A protein surface that mixes exposed aromatic rings with small polar side chains, backbone groups and lysines poses a chemical problem: a binder must cover the nonpolar parts without leaving buried polar groups unpaired. Here the surface belongs to a BACON domain-containing protein from an unclassified Chitinophaga, and the binder is a 120-residue nanobody. All structures and binding effects below are computed, so however plausible, they remain unmeasured predictions.

Target: MCNLKRYSRIAASVGLIFSLATACKKDNMPVKPVPAAFTATMKHNGSFAASGGKDTVVITAGTDGWWVTIPTASTSWCAVTQAYGAGNFQLPVTIGANTTGAARQVIITLNPSYNLPKVAITLNQSN

Starting nanobody: EVQLAESGGGLVEPGGSLRLSCAASGRTSGIFVMGWGRQAPGKQRELVATIFNSGRTEYVDSVKGRFTISRDNAKNTVYLQMNSLKPEDTAVYYCNAFYFIRRYVMTESWGQGTQVTVSS

A model of the two together, with the target as the first chain:
């Protein structure tokens, strides 16, 4: 049986997949995630030398969508490889070199679908 | 940057209705998600309703069936229709938007808020 509501709910979890899921996709039962299903942690420790470097956000989201926000003030030196996705994912983070003369910090936010709690991740960079 | 301006708040009796508006200006072509949050006195801000660029909506359980979020893309305006209002809905209501500032970089803006008071 084709259930467009279930496919639409799946598509709404990951905005990009919505346009693909407007095609009728049969037989899946959507599962609402429980509150503890969404987590995001740094693979290493989210601390960077003044020269910068890379780390990874380990996202656990089951089948549901998520998006990442970075404060405007930090977008020149903190980057991710994609701003949104679905499901479990290892999201690369790149921190540029710090030439400001002072240690600096950015808080990036992992925003899950379905009004689950957001996860704030602090990244620290020495001078 | 995206600027957000809320309107439509006020004083209403329990059981009444209000319609909030949020007009977005600035870098509106990059808007990914808009929504409404609220902050009651002495409490943390909570999300209330969200509308995605696909038209999909999500609500917190306490407002499901009573509140409806909608969007007019031509006006870059999001509405929150609030029906069957209860005293516990009393809060400052804030509009928010998630938007791209470039291809893979997304950020969030909040408006200044509009007061909704539900009291007899």
């Amino acid at each position: 049986m084709c259930n467009l509501k279930r496919y639409s709910r799946i598509a709404a979890s990951v905005g990009l997949i919505f346009s693909l899921a407007t095609a009728c996709k049969k037989d899946n039962m959507p599962v609402k995630p429980v509150p503890a299903a969404f987590t995001a942690t740094m693979k290493h420790n989210g601390s960077f030398a003044a020269s910068g470097g890379k780390d990874t956000v380990v996202i656990t989201a089951g089948t549901d969508g998520w998006w990442v926000t970075i404060p405007t003030a930090s977008t020149s030196w903190c980057a991710v490889t994609q701003a949104y996705g679905a499901g479990n994912f290892q999201l690369p983070v790149t921190i540029g070199a710090n030439t400001t003369g002072a240690a600096r910090q950015v808080i990036i936010t992992l925003n899950p679908s379905y009004n689950l709690p957001k996860v704030a991740i602090t990244l620290n960079q020495s001078n | 940057e995206v600027q957000l301006a809320e309107s439509g708040g006020g004083l209403v009796e329990p059981g009444g209705s209000l319609r909030l508006s949020c007009a977005a200006s600035g870098r509106t072509s990059g808007i990914f998600v808009m929504g409404w949050g609220r902050q009651a006195p002495g409490k943390q801000r909570e999300l209330v309703a969200t509308i995605f660029n696909s038209g999909r909506t999500e609500y917190v359980d306490s407002v499901k069936g009573r509140f409806t979020i909608s969007r007019d893309n031509a006006k870059n305006t999001v509405y929150l229709q609030m029906n069957s209002l209860k005293p516990e809905d009393t809060a400052v209501y804030y509009c928010n938007a998630f938007y791209f500032i470039r291809r893979y970089v997304m950020t969030e803006s909040w408006g200044q808020g509009t007061q909704v008071t539900v009291s007899s």

Numbering runs sequentially along each chain, without antibody conventions. Each candidate carries replacements in the parent, the best design so far. Residues belong to the binder unless marked as the target's.

## Positions 52 and 105

What happens with F52Y in CDR2 and V105T in CDR3? The pair is predicted to destabilize the complex greatly. In the parent, F52 rests against target W67 and V105 against target T75. Both replacements bring a hydroxyl to a nonpolar contact, but the candidate has no reliable pose to show which matters.

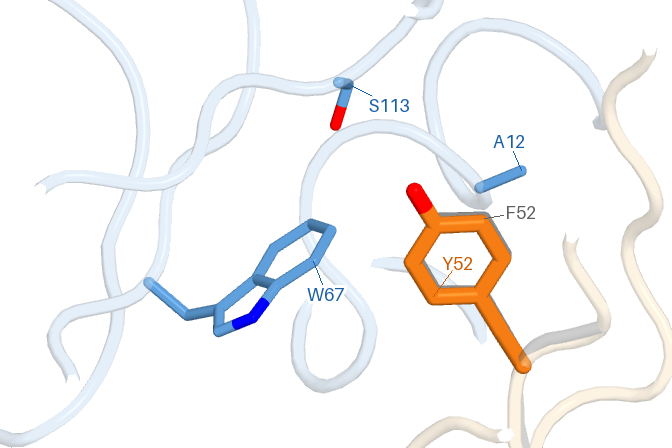
F52Y laid onto the parent's pose near target A12, W67 and S113, with the old side chain gray, the new one orange and target residues blue. Dashes in these pictures mark polar contacts in a single prediction; the description keeps to bonds found in a majority of the models.

## Positions 32 and 59

How do F32Y in CDR1 and Y59R in CDR2 fare? Predicted stability stays about the same. Either ring at 32 lies against target W67 and Y84, while R59 gives up a marginal touch on target N115. V60 now meets that asparagine, and the salt bridge from D61 to target K32 disappears. The parent stays.

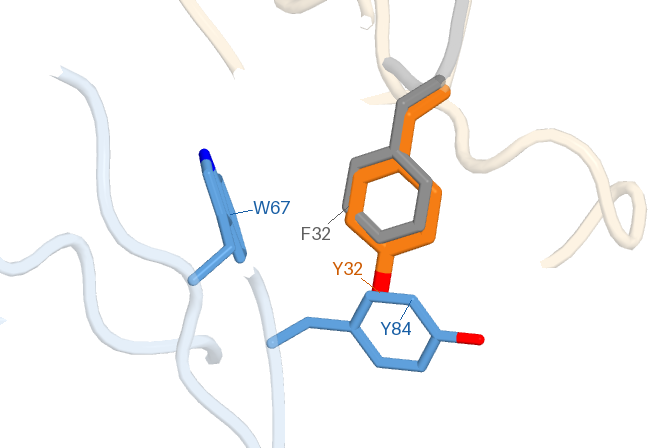
F32Y beside target W67 and Y84.

## Positions 100 and 104

What follows from F100N and Y104R, both in CDR3? A large destabilization is predicted, with no dependable pose. The parent's F100 covers target A83 and Y84, and Y104 lies along target T81 and Q82. Exchanging these rings for an amide and a charge plausibly removes useful packing, though their shares cannot be separated.

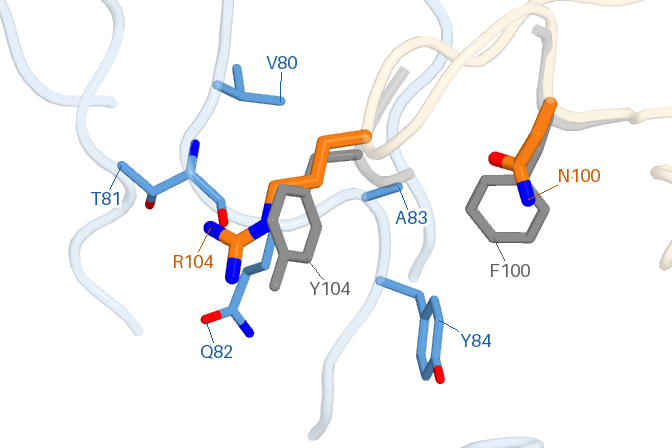
F100N and Y104R laid onto the parent's pose along target V80 to Y84.

## Positions 59 and 98

What if Y59R comes with F98I in CDR3? The complex is predicted to be about as stable as before, so the parent stays. The smaller I98 keeps target W67 and T69 but loses target N111, suggesting that a ring is dispensable here. R59 again finds no lasting partner. T107 gains a hydrogen bond to target T72, while D61 loses its salt bridge and M106 leaves target T69.

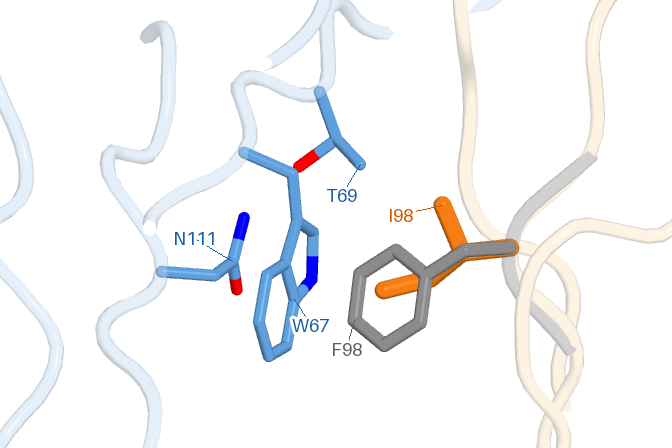
F98I near target W67, T69 and N111, with the old binder laid onto the new pose.

## Positions 99 and 104

How does CDR3 respond to Y99D and Y104T? Predicted stability hardly changes, and neither is kept. Y99 only grazes target T72, and D99 makes no persistent contact. T104 still meets target T81 and Q82, so a small side chain can serve there. The D61 salt bridge and the T107 hydrogen bond to the target I70 backbone are lost without evident cost.

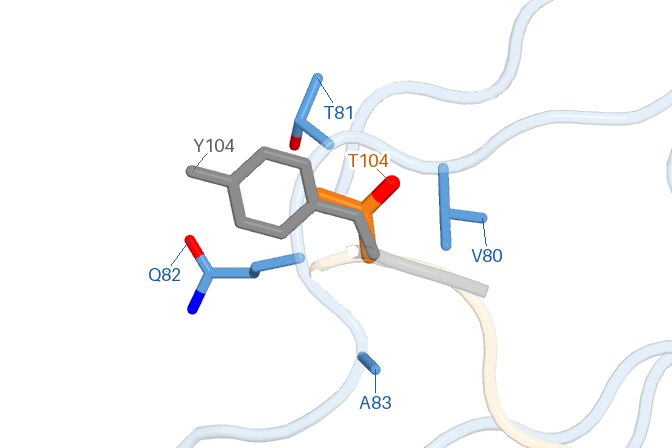
Y104T beside target V80, T81, Q82 and A83.

## Position 102

What does R102D do in CDR3? This single replacement is predicted to destabilize the complex severely. R102 lies against target T75, in a helix, and hydrogen-bonds to its backbone. Aspartate is shorter, oppositely charged and unable to donate a side-chain hydrogen bond, which probably explains why no convincing pose emerges.

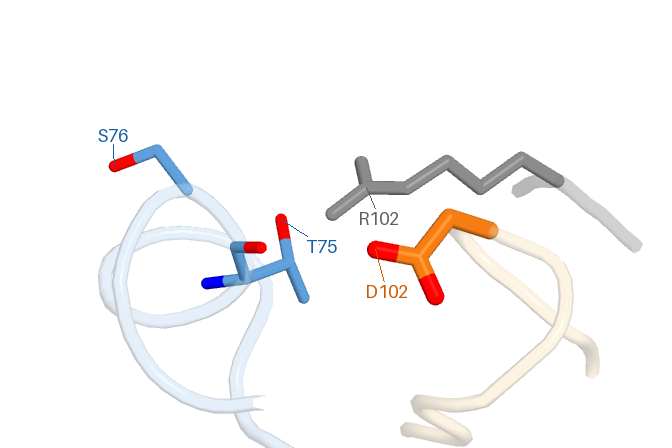
R102D laid onto the parent's pose near target T75 and S76.

## Positions 54 and 98

What comes of S54D in CDR2 with F98S in CDR3? Together they are predicted to stabilize the complex greatly, and this candidate becomes the parent. S98 gives up the old ring's contacts with target T69 and N111, but still touches target W67 and now hydrogen-bonds to it. A small hydroxyl group may suit the indole's polar edge. D54 loses serine's faint contact with target F18.

Elsewhere, L47 settles against target K118, and T50 and the E58 backbone hydrogen-bond to target N115, while D61 loses its salt bridge and M106 leaves target T69. The interface seems to reseat, though neither replacement can take sole credit.

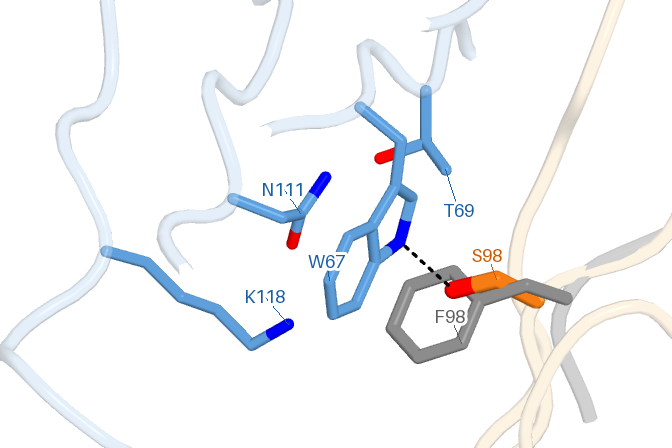
F98S among target W67, T69, N111 and K118.

## Positions 104 and 107

Where do Y104F and T107S in CDR3 lead? The predicted effect is negligible, and the parent stays. Both rings at 104 merely brush the target around Q82 and A83. S107 keeps the hydrogen bond to the target I70 backbone and trades packing against target T72 for a bond to its backbone, so the hydroxyl seems more useful than the methyl. E108 gains a hydrogen bond to target T69, while E58 leaves target S113.

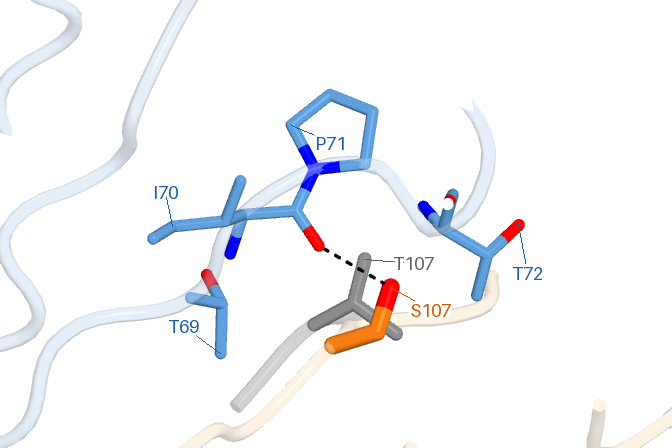
T107S beside target T69 to T72, with the old binder laid onto the new pose.

## Position 105

What does V105T do alone? It is predicted to stabilize the complex, and is carried forward. Threonine has valine's branched shape and still sits against target T75, where its hydroxyl may suit the partly polar surroundings. Y104 now presses on target Q82, and T107 hydrogen-bonds to the target T72 backbone. This casts suspicion on F52Y in the first candidate, although the parent differs.

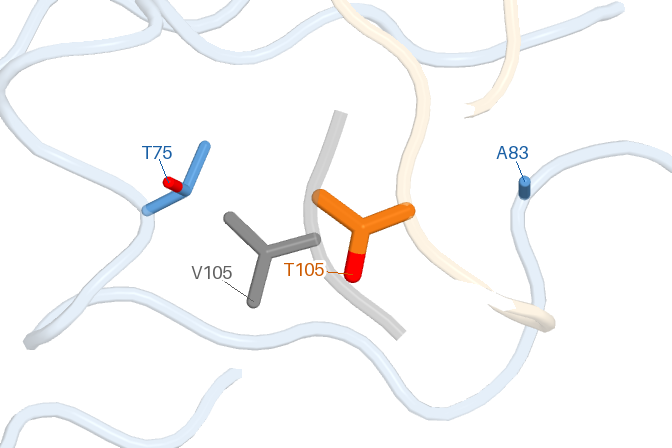
V105T near target T75 and A83.

## Positions 34 and 54

How about M34V in CDR1 with D54T in CDR2? The prediction is a more stable complex, making this the new parent. Neither position holds a steady contact with the target before or after. R56 gains a hydrogen bond to target Y114, perhaps through a loop adjustment, but direct contacts do not explain the improvement.

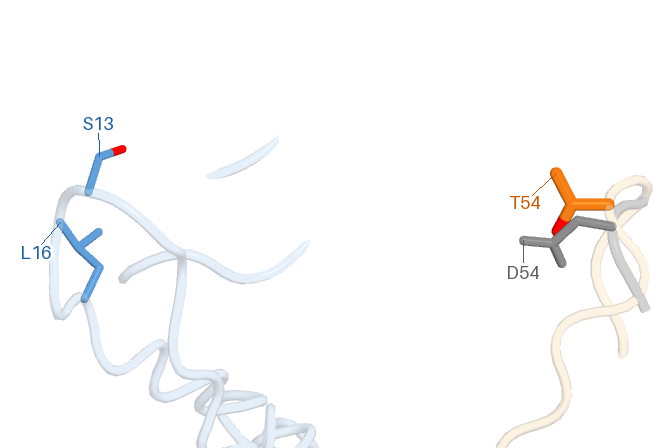
D54T with target S13 and L16.

## Positions 98 and 104

What results from S98R and Y104W in CDR3? They are predicted to destabilize the complex sharply, and no trustworthy pose remains. In the parent, S98 hydrogen-bonds to target W67 and Y104 rests on target Q82. Both replacements add bulk, and arginine adds charge near target K118, so crowding or repulsion may be responsible.

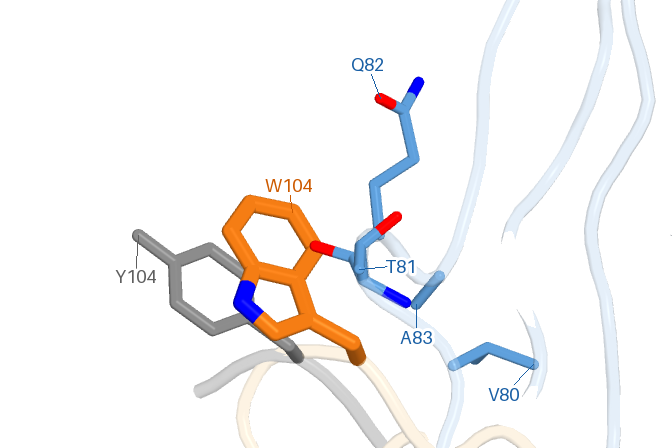
Y104W laid onto the parent's pose beside target V80 to A83.

## Positions 52 and 106

What is the effect of F52I in CDR2 and M106I in CDR3? Predicted stability falls steeply. I52 leaves target W67 for target F18. I106 keeps target W67, A83 and the backbone pairing with target I70, but exchanges target Y84 for T69. F32 also loses target Y84, L47 loses target N115, and R56 loses its hydrogen bond. Branched side chains may cover the target's aromatics less well than a flat ring and a flexible methionine.

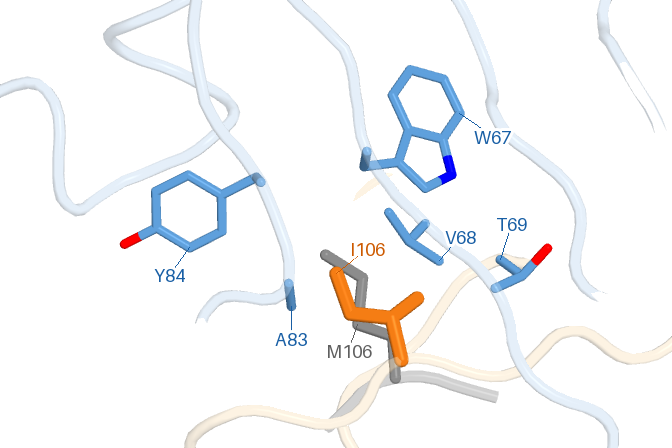
M106I among target W67, T69, A83 and Y84, with the old binder laid onto the new pose.

## Positions 58 and 104

How do E58F in CDR2 and Y104S in CDR3 perform? They are predicted to destabilize the complex heavily, leaving the pose uncertain. E58 lies along target S113 and Y114 and hydrogen-bonds to the latter's backbone, which a phenyl ring cannot do. Serine may also fall short of target Q82, so either replacement could contribute.

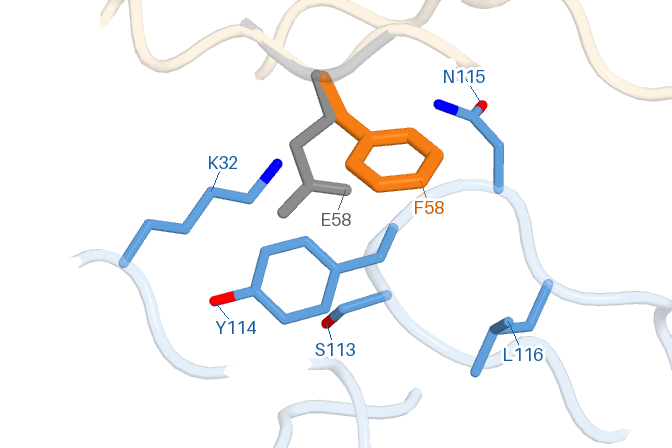
E58F laid onto the parent's pose near target K32, S113, Y114 and N115.

## Position 32

What does F32Y do by itself? Predicted stability is essentially unchanged, and F32 stays. Both rings contact target W67 and Y84, and the added hydroxyl finds no partner, although R102 gains packing against target T75. As before, the ring appears to do the work.

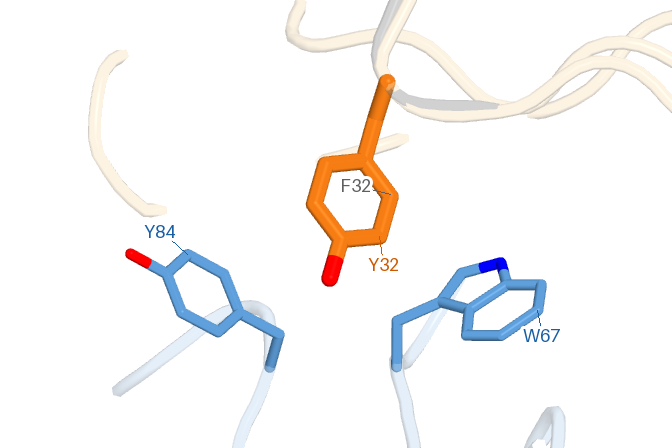
F32Y beside target W67 and Y84, with the old binder laid onto the new pose.

## Positions 58 and 105

What happens with E58D in CDR2 and T105P in CDR3? A much less stable complex is predicted. The shorter D58 still touches target Y114, but loses target S113 and hydrogen-bonds to the target N115 backbone instead of the Y114 backbone. P105 leaves target T75 and only skims target V80; its rigid ring may distort the loop. R56 and R102 lose their hydrogen bonds and L47 leaves target N115, apparently outweighing new contacts from F52 and F100.

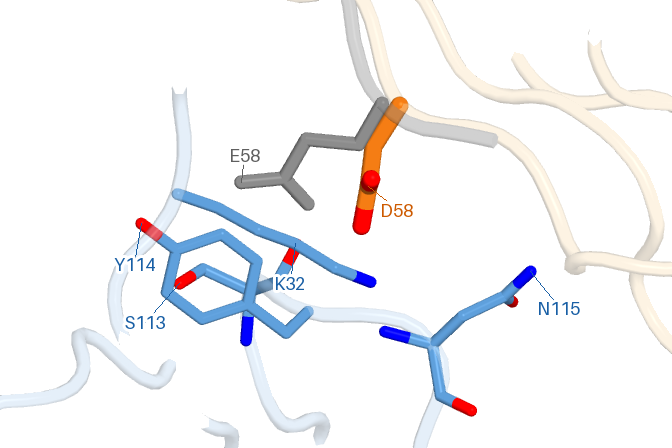
E58D near target K32, S113, Y114 and N115.

## Positions 96 and 104

What do N96Y and Y104L do in CDR3? This pair is predicted to destabilize the complex greatly. Y96 loses asparagine's slight contact with target K118, and L104 only brushes target V80 to A83, where tyrosine rested on Q82. F32 leaves target Y84, and hydrogen bonds from R56 and the E58 backbone vanish. Such scattered losses suggest a shifted pose, with no clear culprit.

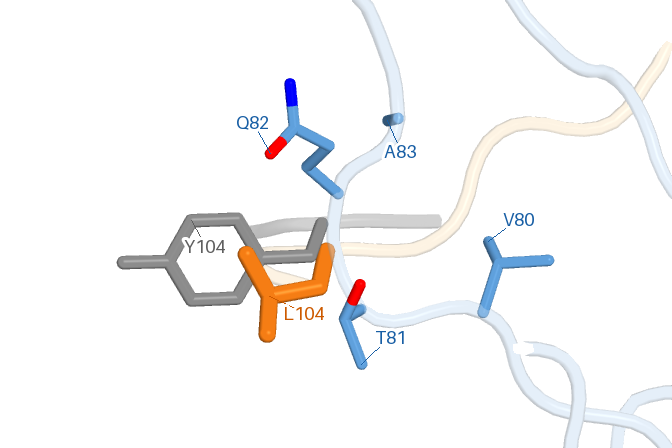
Y104L beside target V80, T81, Q82 and A83.

## What this target wants

The best design carries M34V, S54T, F98S and V105T. Its modelled interface is confident, and the complex is predicted to be far more stable than at the start.

Final nanobody: EVQLAESGGGLVEPGGSLRLSCAASGRTSGIFVVGWGRQAPGKQRELVATIFNTGRTEYVDSVKGRFTISRDNAKNTVYLQMNSLKPEDTAVYYCNASYFIRRYTMTESWGQGTQVTVSS

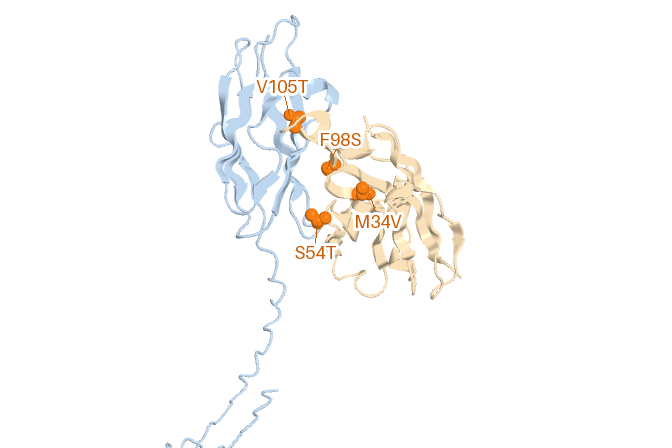
The final complex, with the target pale blue, the binder pale orange and side chains that differ from the start as orange spheres.

The predictions favor surrounding target W67 and Y84 with rings at 32, 52 and 100, a flexible methionine at 106 and a small hydrogen-bonding serine at 98. Around target I70 to T75, they favor arginine at 102, threonine at 105, a hydroxyl at 107 and intact backbone pairing from 106. Target S113 to N115 suits the polar T50, R56 and full-length E58, while L47 and E108 engage target K118.

Positions 32, 59, 99 and 107 tolerate the replacements tried, and the D61 salt bridge appears dispensable. Position 104 accepts threonine or phenylalanine in the parents tested. The clearest thing to avoid is aspartate at 102. The predictions also discourage arginine at 98, proline at 105, and changes at 52, 58, 100 or 106, though each of these warnings rests on paired replacements.